Target: the phosphopantetheine attachment site from Pseudonocardiaceae, possibly one domain of a larger protein.

Target sequence: MTADISTPTVESIGAWLTERVAEYVDAPKESIASDVPFGEYGLDSVAAFTVCTDIEDHLGLVLEPTVLWDHPTIDALSAFLVGELNTAR

Starting minibinder sequence: SDERERIRRLYRRVARYLDRFIDIYFEVKSEGLEEALERVMGYLRRFLRYIRRIKRENTPAIREELIALMERFYERIRELVEEGRRESEGQ

Here is the predicted structure of the unmutated complex.
């Protein structure tokens, strides 16, 4: 257990992703369900690649460009990203 | 304005063709399409930089640069979709 309170968690990453998705689809963040596929919100491929780039910048990761297709919900993507952060250390 | 509508039309056109490219990419998954995806990502990263700049600094020069990039991106992605379609049909 080397994590402190400021270490990214599945929940904190999920909240951040919710804000990004809400912004890109121009919807209230409260209407974004974390277990619903991104395509059902109307997130097009340009936006999906943009979110991927936002994640790389935010977390300091290098990701496959298809990551939102491979992990197509906020929940799945958040869990994957926490795993990537643990591996990158 | 006319410029905002032009940007919206270009964006939707790019997004539509990118969706088609991605469908082909996952269907075929050839070495050529892997390289094509890398080139697409190069355009997207530049596109994102201009989108972010426009949110902070929305000048005619930056908008013109974005339009030019979107037109080149559309042209390139359209060519890649055509190439990928021929590969899919030739399989």
């Amino acid at each position: 257990m080397t994590a402190d309170i400021s270490t990214p968690t599945v929940e904190s990453i999920g909240a951040w992703l919710t804000e990004r998705v809400a912004e890109y689809v121009d919807a209230p963040k409260e209407s974004i369900a974390s277990d619903v596929p991104f395509g059902e919100y109307g997130l097009d491929s340009v936006a999906a690649f943009t979110v991927c780039t936002d994640i790389e910048d935010h977390l300091g990761l290098v990701l496959e460009p298809t990551v939102l297709w491979d992990h197509p919900t906020i929940d799945a993507l958040s869990a994957f990203l926490v795993g990537e952060l643990n591996t990158a250390r | 304005s006319d410029e905002r509508e032009r940007i919206r039309r270009l964006y939707r056109r790019v997004a539509r063709y990118l969706d088609r490219f991605i469908d082909i990419y996952f269907e075929v998954k050839s070495e050529g399409l892997e390289e094509a995806l890398e080139r697409v990502m190069g355009y997207l990263r530049r596109f994102l930089r201009y989108i972010r700049r426009i949110k902070r600094e929305n000048t005619p020069a930056i908008r013109e640069e974005l339009i030019a990039l979107m037109e080149r991106f559309y042209e390139r992605i359209r060519e890649l979709v055509e190439e990928g379609r021929r590969e899919s049909e030739g399989q």

Every structure and every verdict on binding here comes from computation rather than experiment.

## Design 1: Y25R

Q: Y25, on the binder's helix 1, only grazes target T66. Y25R would impair recognition of the target. True?

A: True, predicted recognition is greatly impaired, and the starting design remains the current lead. The variant has no reliable placement on the target. So light a contact hardly explains the loss, though the aromatic ring may provide support that a flexible, charged chain cannot.

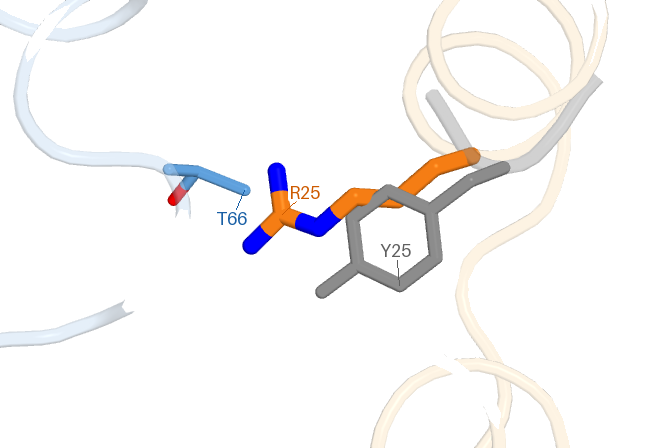
Y25R beside target T66, with the old side chain in gray, the new one in orange and target residues in blue. These views use one predicted model apiece and draw its polar contacts as dashes; a bond that most other predictions lack is treated as absent in the text.

## Design 2: K55I

Q: K55, on the binder's helix 2, forms a salt bridge with target E23. What happens to binding if we go with K55I?

A: Predicted binding gets much weaker, and no convincing complex emerges. Isoleucine has neither the charge nor the reach of lysine, so it probably suits this acidic part of the target poorly.

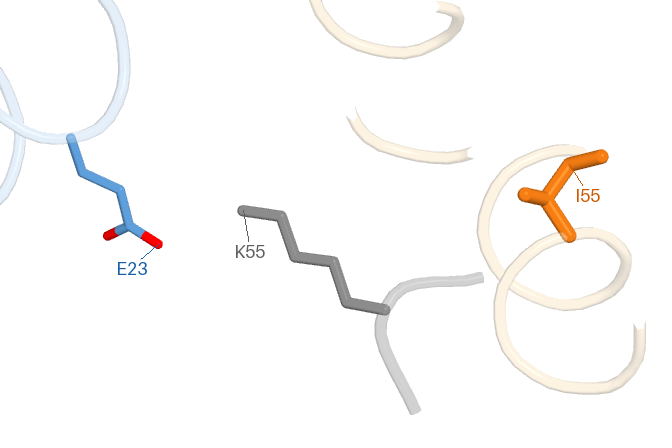
K55I near target E23, with the variant laid onto the earlier design's pose.

## Design 3: F47N

Q: Binder F47, on helix 2, rests against target V46. Would F47N be considered an affinity-maturing change?

A: No, it erodes predicted affinity, and the binder's position becomes uncertain. A small polar amide likely makes a poor cover for valine's hydrophobic side chain, and losing the ring may also loosen the binder's own core.

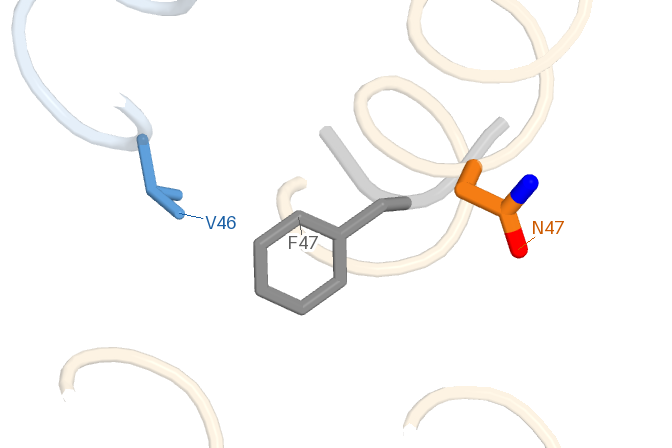
F47N near target V46, with the variant superimposed on the earlier design's pose.

## Design 4: A15Q

Q: Binder A15, on helix 1, sits against D44 in a target loop. A15Q would impair recognition. True?

A: True, modelled recognition is impaired, with no dependable pose to inspect. Glutamine can form hydrogen bonds, but it is much longer than alanine and may not fit where the helix passes close to the target.

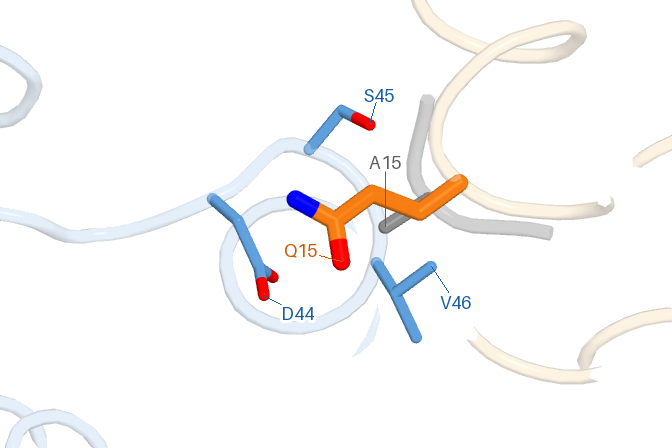
A15Q with target D44, S45 and V46.

## Design 5: F26E

Q: F26, on the binder's helix 1, lies against target T66 and W69. What happens to binding if we go with F26E?

A: Binding is predicted to get far weaker, and the docking is unresolved. The edit removes an aromatic partner for W69, which is the likely cost. A negative charge near target D70 could add to it.

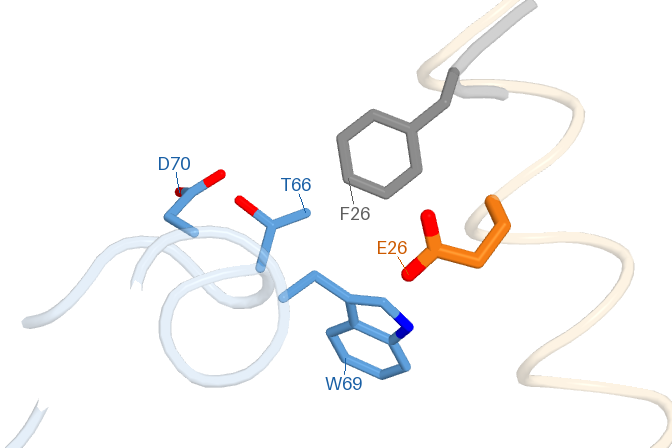
F26E with target T66, W69 and D70, the variant overlaid on the earlier design's pose.

## Design 6: R52I

Q: Binder R52, on helix 2, makes salt bridges with target D54 and D57. Would R52I be considered an affinity-maturing change?

A: No, computed affinity falls, and the variant finds no trustworthy pose. Isoleucine cannot pair with carboxylates, which suggests that this stretch of target helix favors a long, positively charged partner.

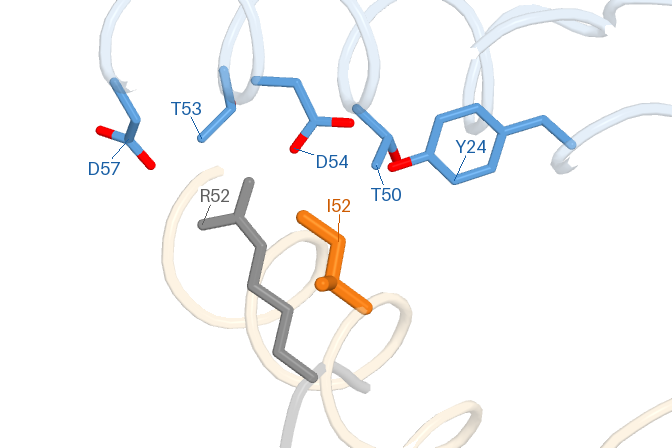
R52I among target Y24, T50, T53, D54 and D57.

## Design 7: Y11R

Q: Binder Y11, on helix 1, hydrogen-bonds to target D44 and leans on both D44 and V46. Y11R would impair recognition. True?

A: Not true; predicted recognition improves, and this design becomes the current lead. R11 forms a salt bridge with D44 while still touching V46. Arginine probably works because its charged tip complements the aspartate and its hydrocarbon stem takes over some of the ring's packing. Y11R is carried forward.

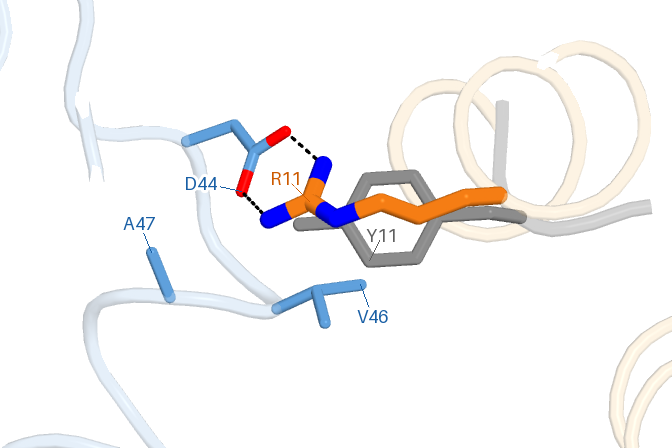
Y11R with target D44, V46 and A47.

## Design 8: A15L

Q: Binder A15 lies next to target D44. What happens to binding if we go with A15L in the current lead?

A: Modelled binding gets much weaker, and no clear docking arrangement is found. Polar glutamine and hydrophobic leucine have both done worse here than alanine, so size is a likelier problem than polarity.

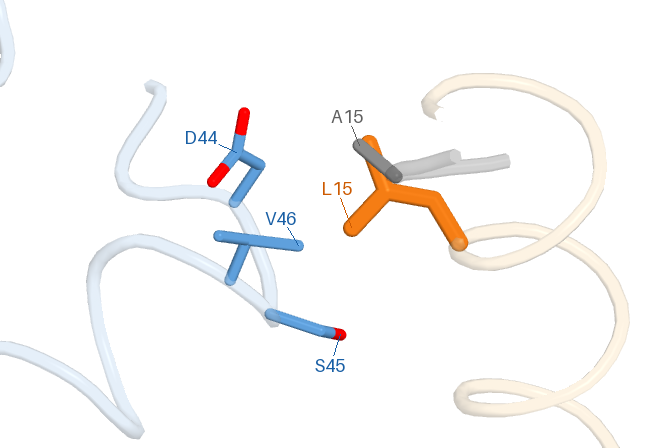
A15L beside target D44, S45 and V46.

## Design 9: E38V

Q: E38, on the binder's helix 2, has no lasting contact with the target. Would E38V be considered an affinity-maturing change?

A: No, predicted affinity stays about flat, and the edit is not kept. V38 makes no consistent contact either. Removing a negative charge might seem useful against an acidic target, but this position appears too peripheral to matter.

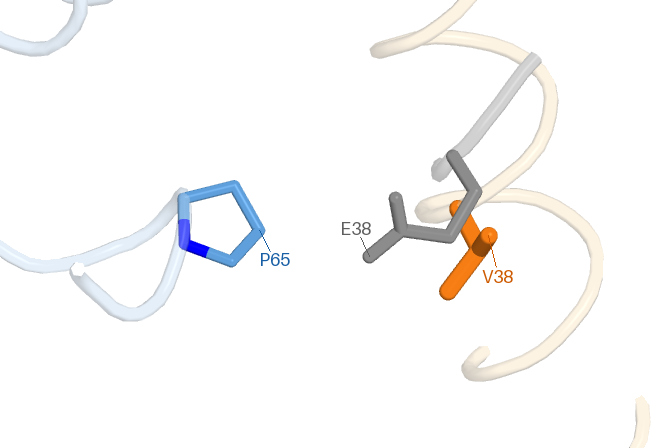
E38V with target P65.

## Design 10: F26I

Q: Binder F26 is the helix 1 ring that meets target T66 and W69 in the starting design. F26I would impair recognition. True?

A: True, recognition is predicted to suffer badly, and the binder cannot be placed with confidence. Isoleucine fails as glutamate did, although it is hydrophobic and uncharged. The position probably needs the reach and flat face of an aromatic ring against W69.

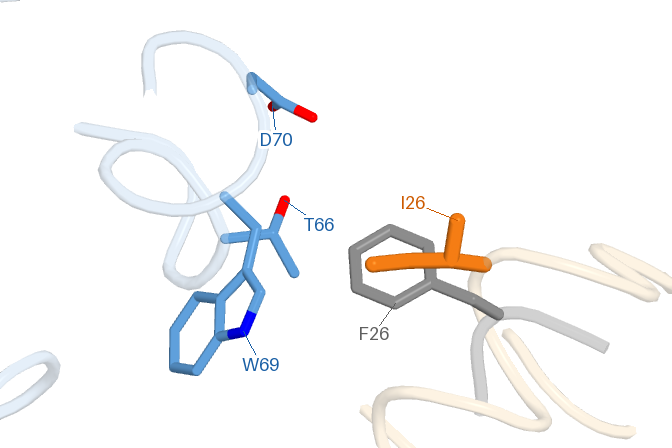
F26I with target T66, W69 and D70.

## Design 11: V14D

Q: Binder V14, on helix 1, just brushes target V46. What happens to binding if we go with V14D?

A: Computed binding gets far weaker, leaving no credible pose. Aspartate would put a charge beside a hydrophobic side chain, where shedding water is likely to be costly. Even a faint contact can mark a position with strict chemical needs.

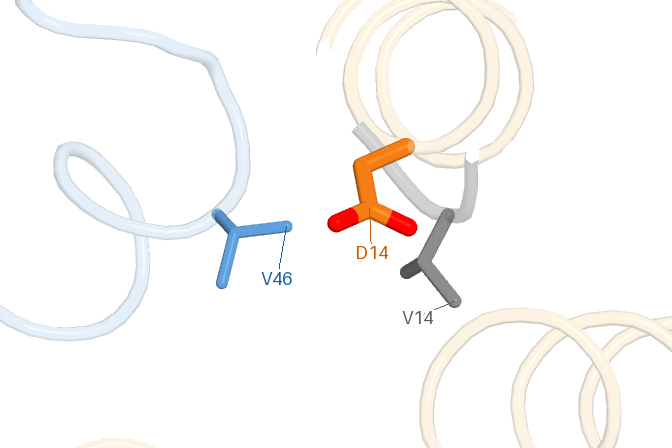
V14D next to target V46.

## Design 12: D19Y

Q: Binder D19, on helix 1, hydrogen-bonds to both the side chain and the backbone of target S45. Would D19Y be considered an affinity-maturing change?

A: No, it erodes modelled affinity, and the arrangement of the complex is left in doubt. A compact carboxylate is well suited to accepting hydrogen bonds at the start of a helix, where S45 sits. Bulky tyrosine presumably cannot reproduce that geometry.

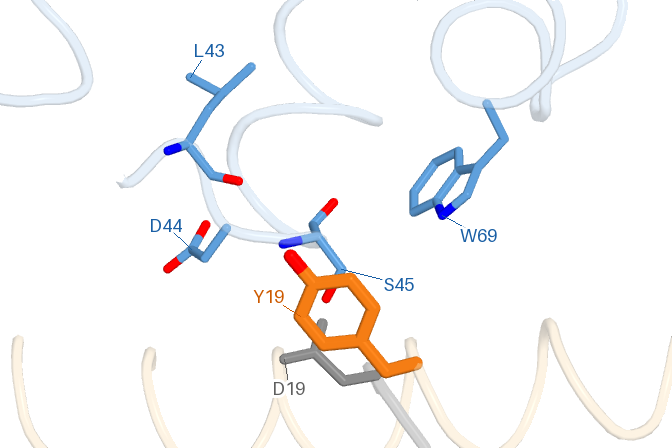
D19Y with target L43, D44, S45 and W69.

## Design 13: E38K

Q: Binder E38 does not engage the target in any sustained way. Reversing its charge with E38K would impair recognition. True?

A: Not true; predicted recognition holds roughly steady, and the current lead is unchanged. K38 also finds no regular partner. Elsewhere, binder K55 regains its salt bridge with target E23, without evident benefit. Acidic, hydrophobic and basic residues all seem tolerated at position 38.

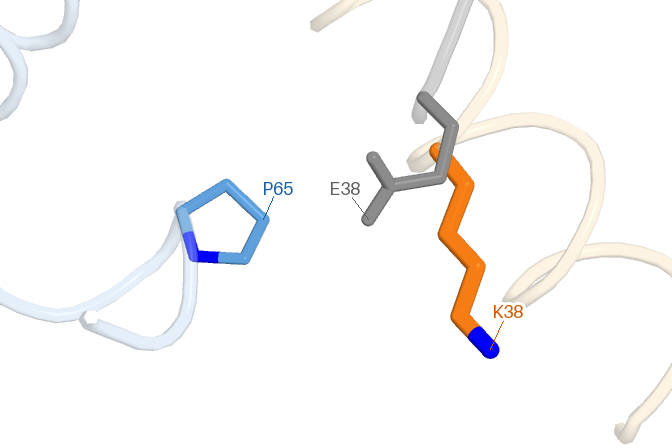
E38K with target P65.

## Design 14: E71D

Q: E71, on the binder's helix 3, makes no persistent contact with the target. What happens to binding if we go with E71D?

A: Predicted binding improves greatly. This design becomes the current lead, carrying both Y11R and E71D.

D71 stays out of the interface too, but the pose shifts. Binder V14 now presses on target V46, L44 meets P65, and R45 forms a salt bridge with E64. Meanwhile, binder A15 eases away from target D44, F26 leaves T66, and M41 leaves F49. The new seating may account for the gain, but the contacts do not explain why shortening a distant side chain brings it about.

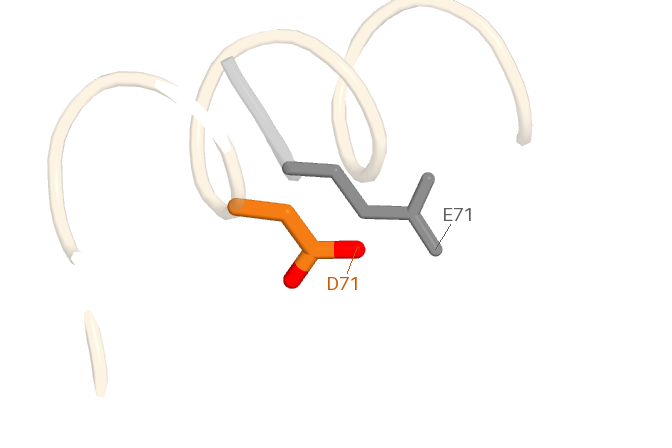
E71D with the old binder laid onto the new pose and no target residue close enough to be drawn.

## Design 15: L44V

Q: In the current lead, binder L44 on helix 2 rests on target P65. Would L44V be considered an affinity-maturing change?

A: No, predicted affinity drops sharply. The pose shifts again, and V44 touches target F49 instead. Binder R45 loses target E64 and P65, and L48 loses C52. Earlier contacts return: binder A15 with target D44, F26 with T66, and M41 with F49. Valine may be too short to hold P65, letting the binder slip back toward its former seating.

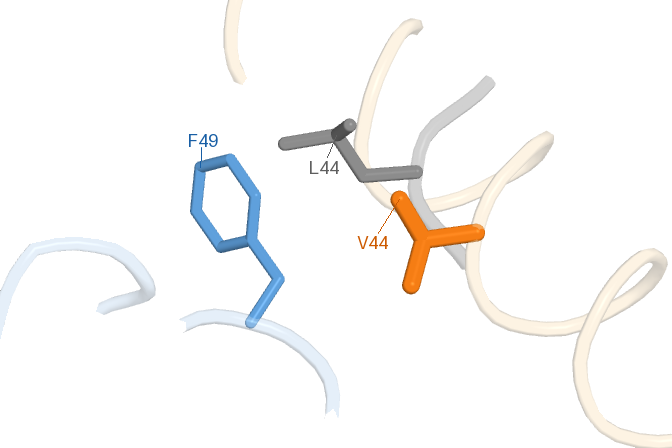
L44V with target F49, the old binder laid onto the new pose.

## Design 16: Y25R

Q: Binder Y25 sits against target T66 in the current lead. In this setting, Y25R would impair recognition. True?

A: True, modelled recognition is again severely impaired. R25 keeps contact with T66 and even adds a salt bridge with target D70, so the contacts alone do not explain the loss. Both attempts suggest that the tyrosine ring supplies something that an exposed charge pair cannot replace, perhaps a firmer shape.

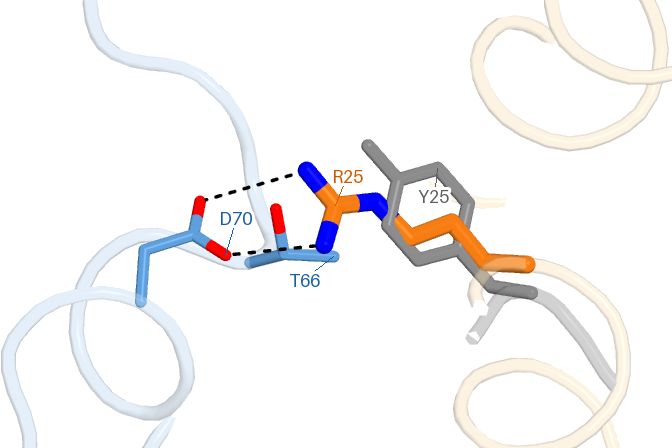
Y25R with target T66 and D70.

## Design 17: A15L

Q: Binder A15 now only skims target D44, S45 and V46. What happens to binding if we go with A15L in this pose?

A: Predicted binding gets much weaker. L15 makes fuller contact with those same residues, and binder K29 gains a salt bridge with target D70. On helix 2, however, L48 loses target C52 and T53, and I51 loses F49. The larger side chain may act as a wedge that lifts helix 2, consistent with the earlier losses on enlarging A15.

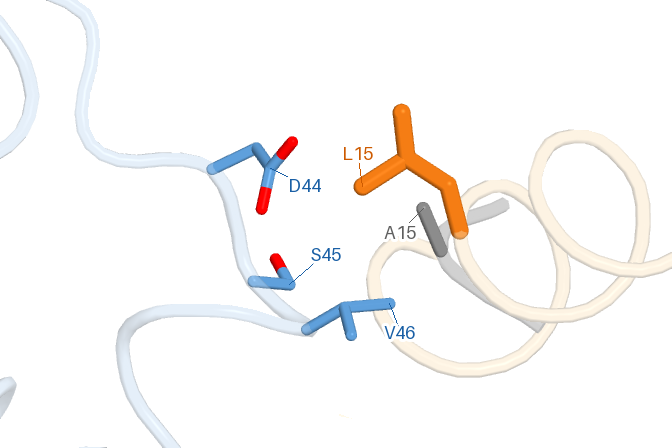
L15 and the A15 it replaces, with target D44, S45 and V46.

## Design 18: L37Y

Q: Binder L37, on helix 2, touches target F49 and P65 in the starting design but has no stable contact in the current lead. Would L37Y be considered an affinity-maturing change?

A: No, computed affinity is essentially flat, and the edit is not kept. Y37 also stays clear of the target, which probably explains why its bulk is tolerated. Target D70 gains a hydrogen bond from binder Y25 and a salt bridge with K29, with no clear payoff.

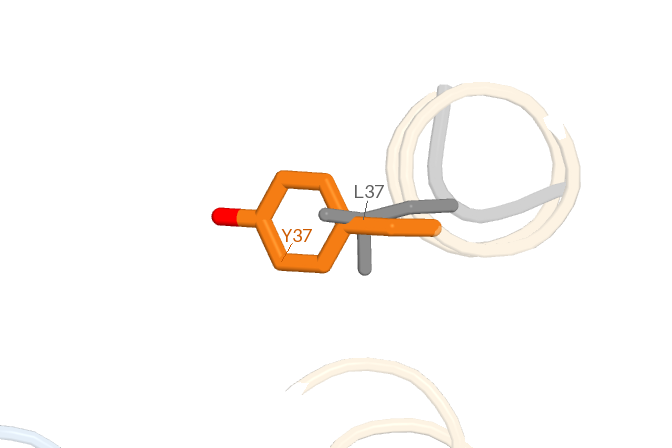
L37Y, with no target residue near enough to be drawn.

## What the target wants

The best design overall is design 14, which combines Y11R and E71D. It has a confidently modelled interface and is predicted to bind far better than the start.

Final sequence: SDERERIRRLRRRVARYLDRFIDIYFEVKSEGLEEALERVMGYLRRFLRYIRRIKRENTPAIREELIALMDRFYERIRELVEEGRRESEGQ

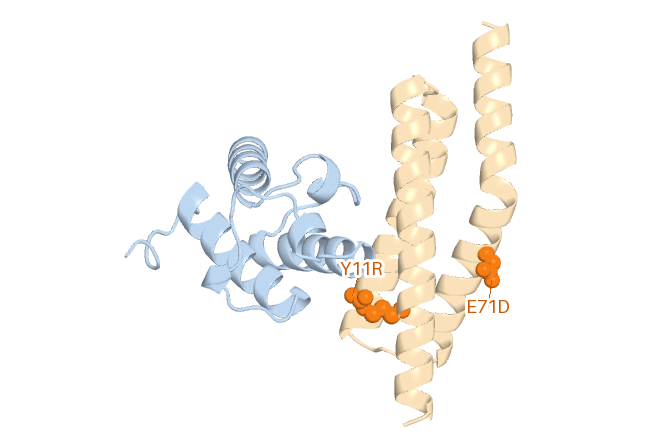
The whole final complex, with the target in pale blue, the binder in pale orange and the side chains changed from the start as orange spheres.

The predictions favor a hydrophobic center built from helices 1 and 2. Binder V14 and L18 cover target V46, while L18, L48 and I51 gather around F49. Binder M41, L44 and L48 meet target P65, with leucine preferred over valine at 44. Binder I22 and F26 contact target W69, and Y25 rests on T66. The rings at 25 and 26 appear worth keeping, as does F47, which is tested only in the earlier pose. Of these positions, 18, 22, 41, 48 and 51 are never edited, so their roles rest on modelled contacts alone.

Around that center, the predictions favor long, positive side chains facing the target's acids: binder R11 with D44, R45 with E64, R52 with E56 and D57, and K55 with D54 and D57. Binder D19 supplies a compact hydrogen-bond acceptor for target S45, and position 15 does best as a small alanine. Aspartate is favored at 71, apparently through an indirect effect on the pose, while 37 and 38 tolerate the substitutions tried.

The predictions argue against bulk at 15 or 19, a negative charge at 14, and hydrophobic replacements for the basic residues at 52 and 55. They also argue against giving up a ring or the fit around target P65 for extra contacts elsewhere, since a design can gain a salt bridge and still be predicted to bind much more weakly.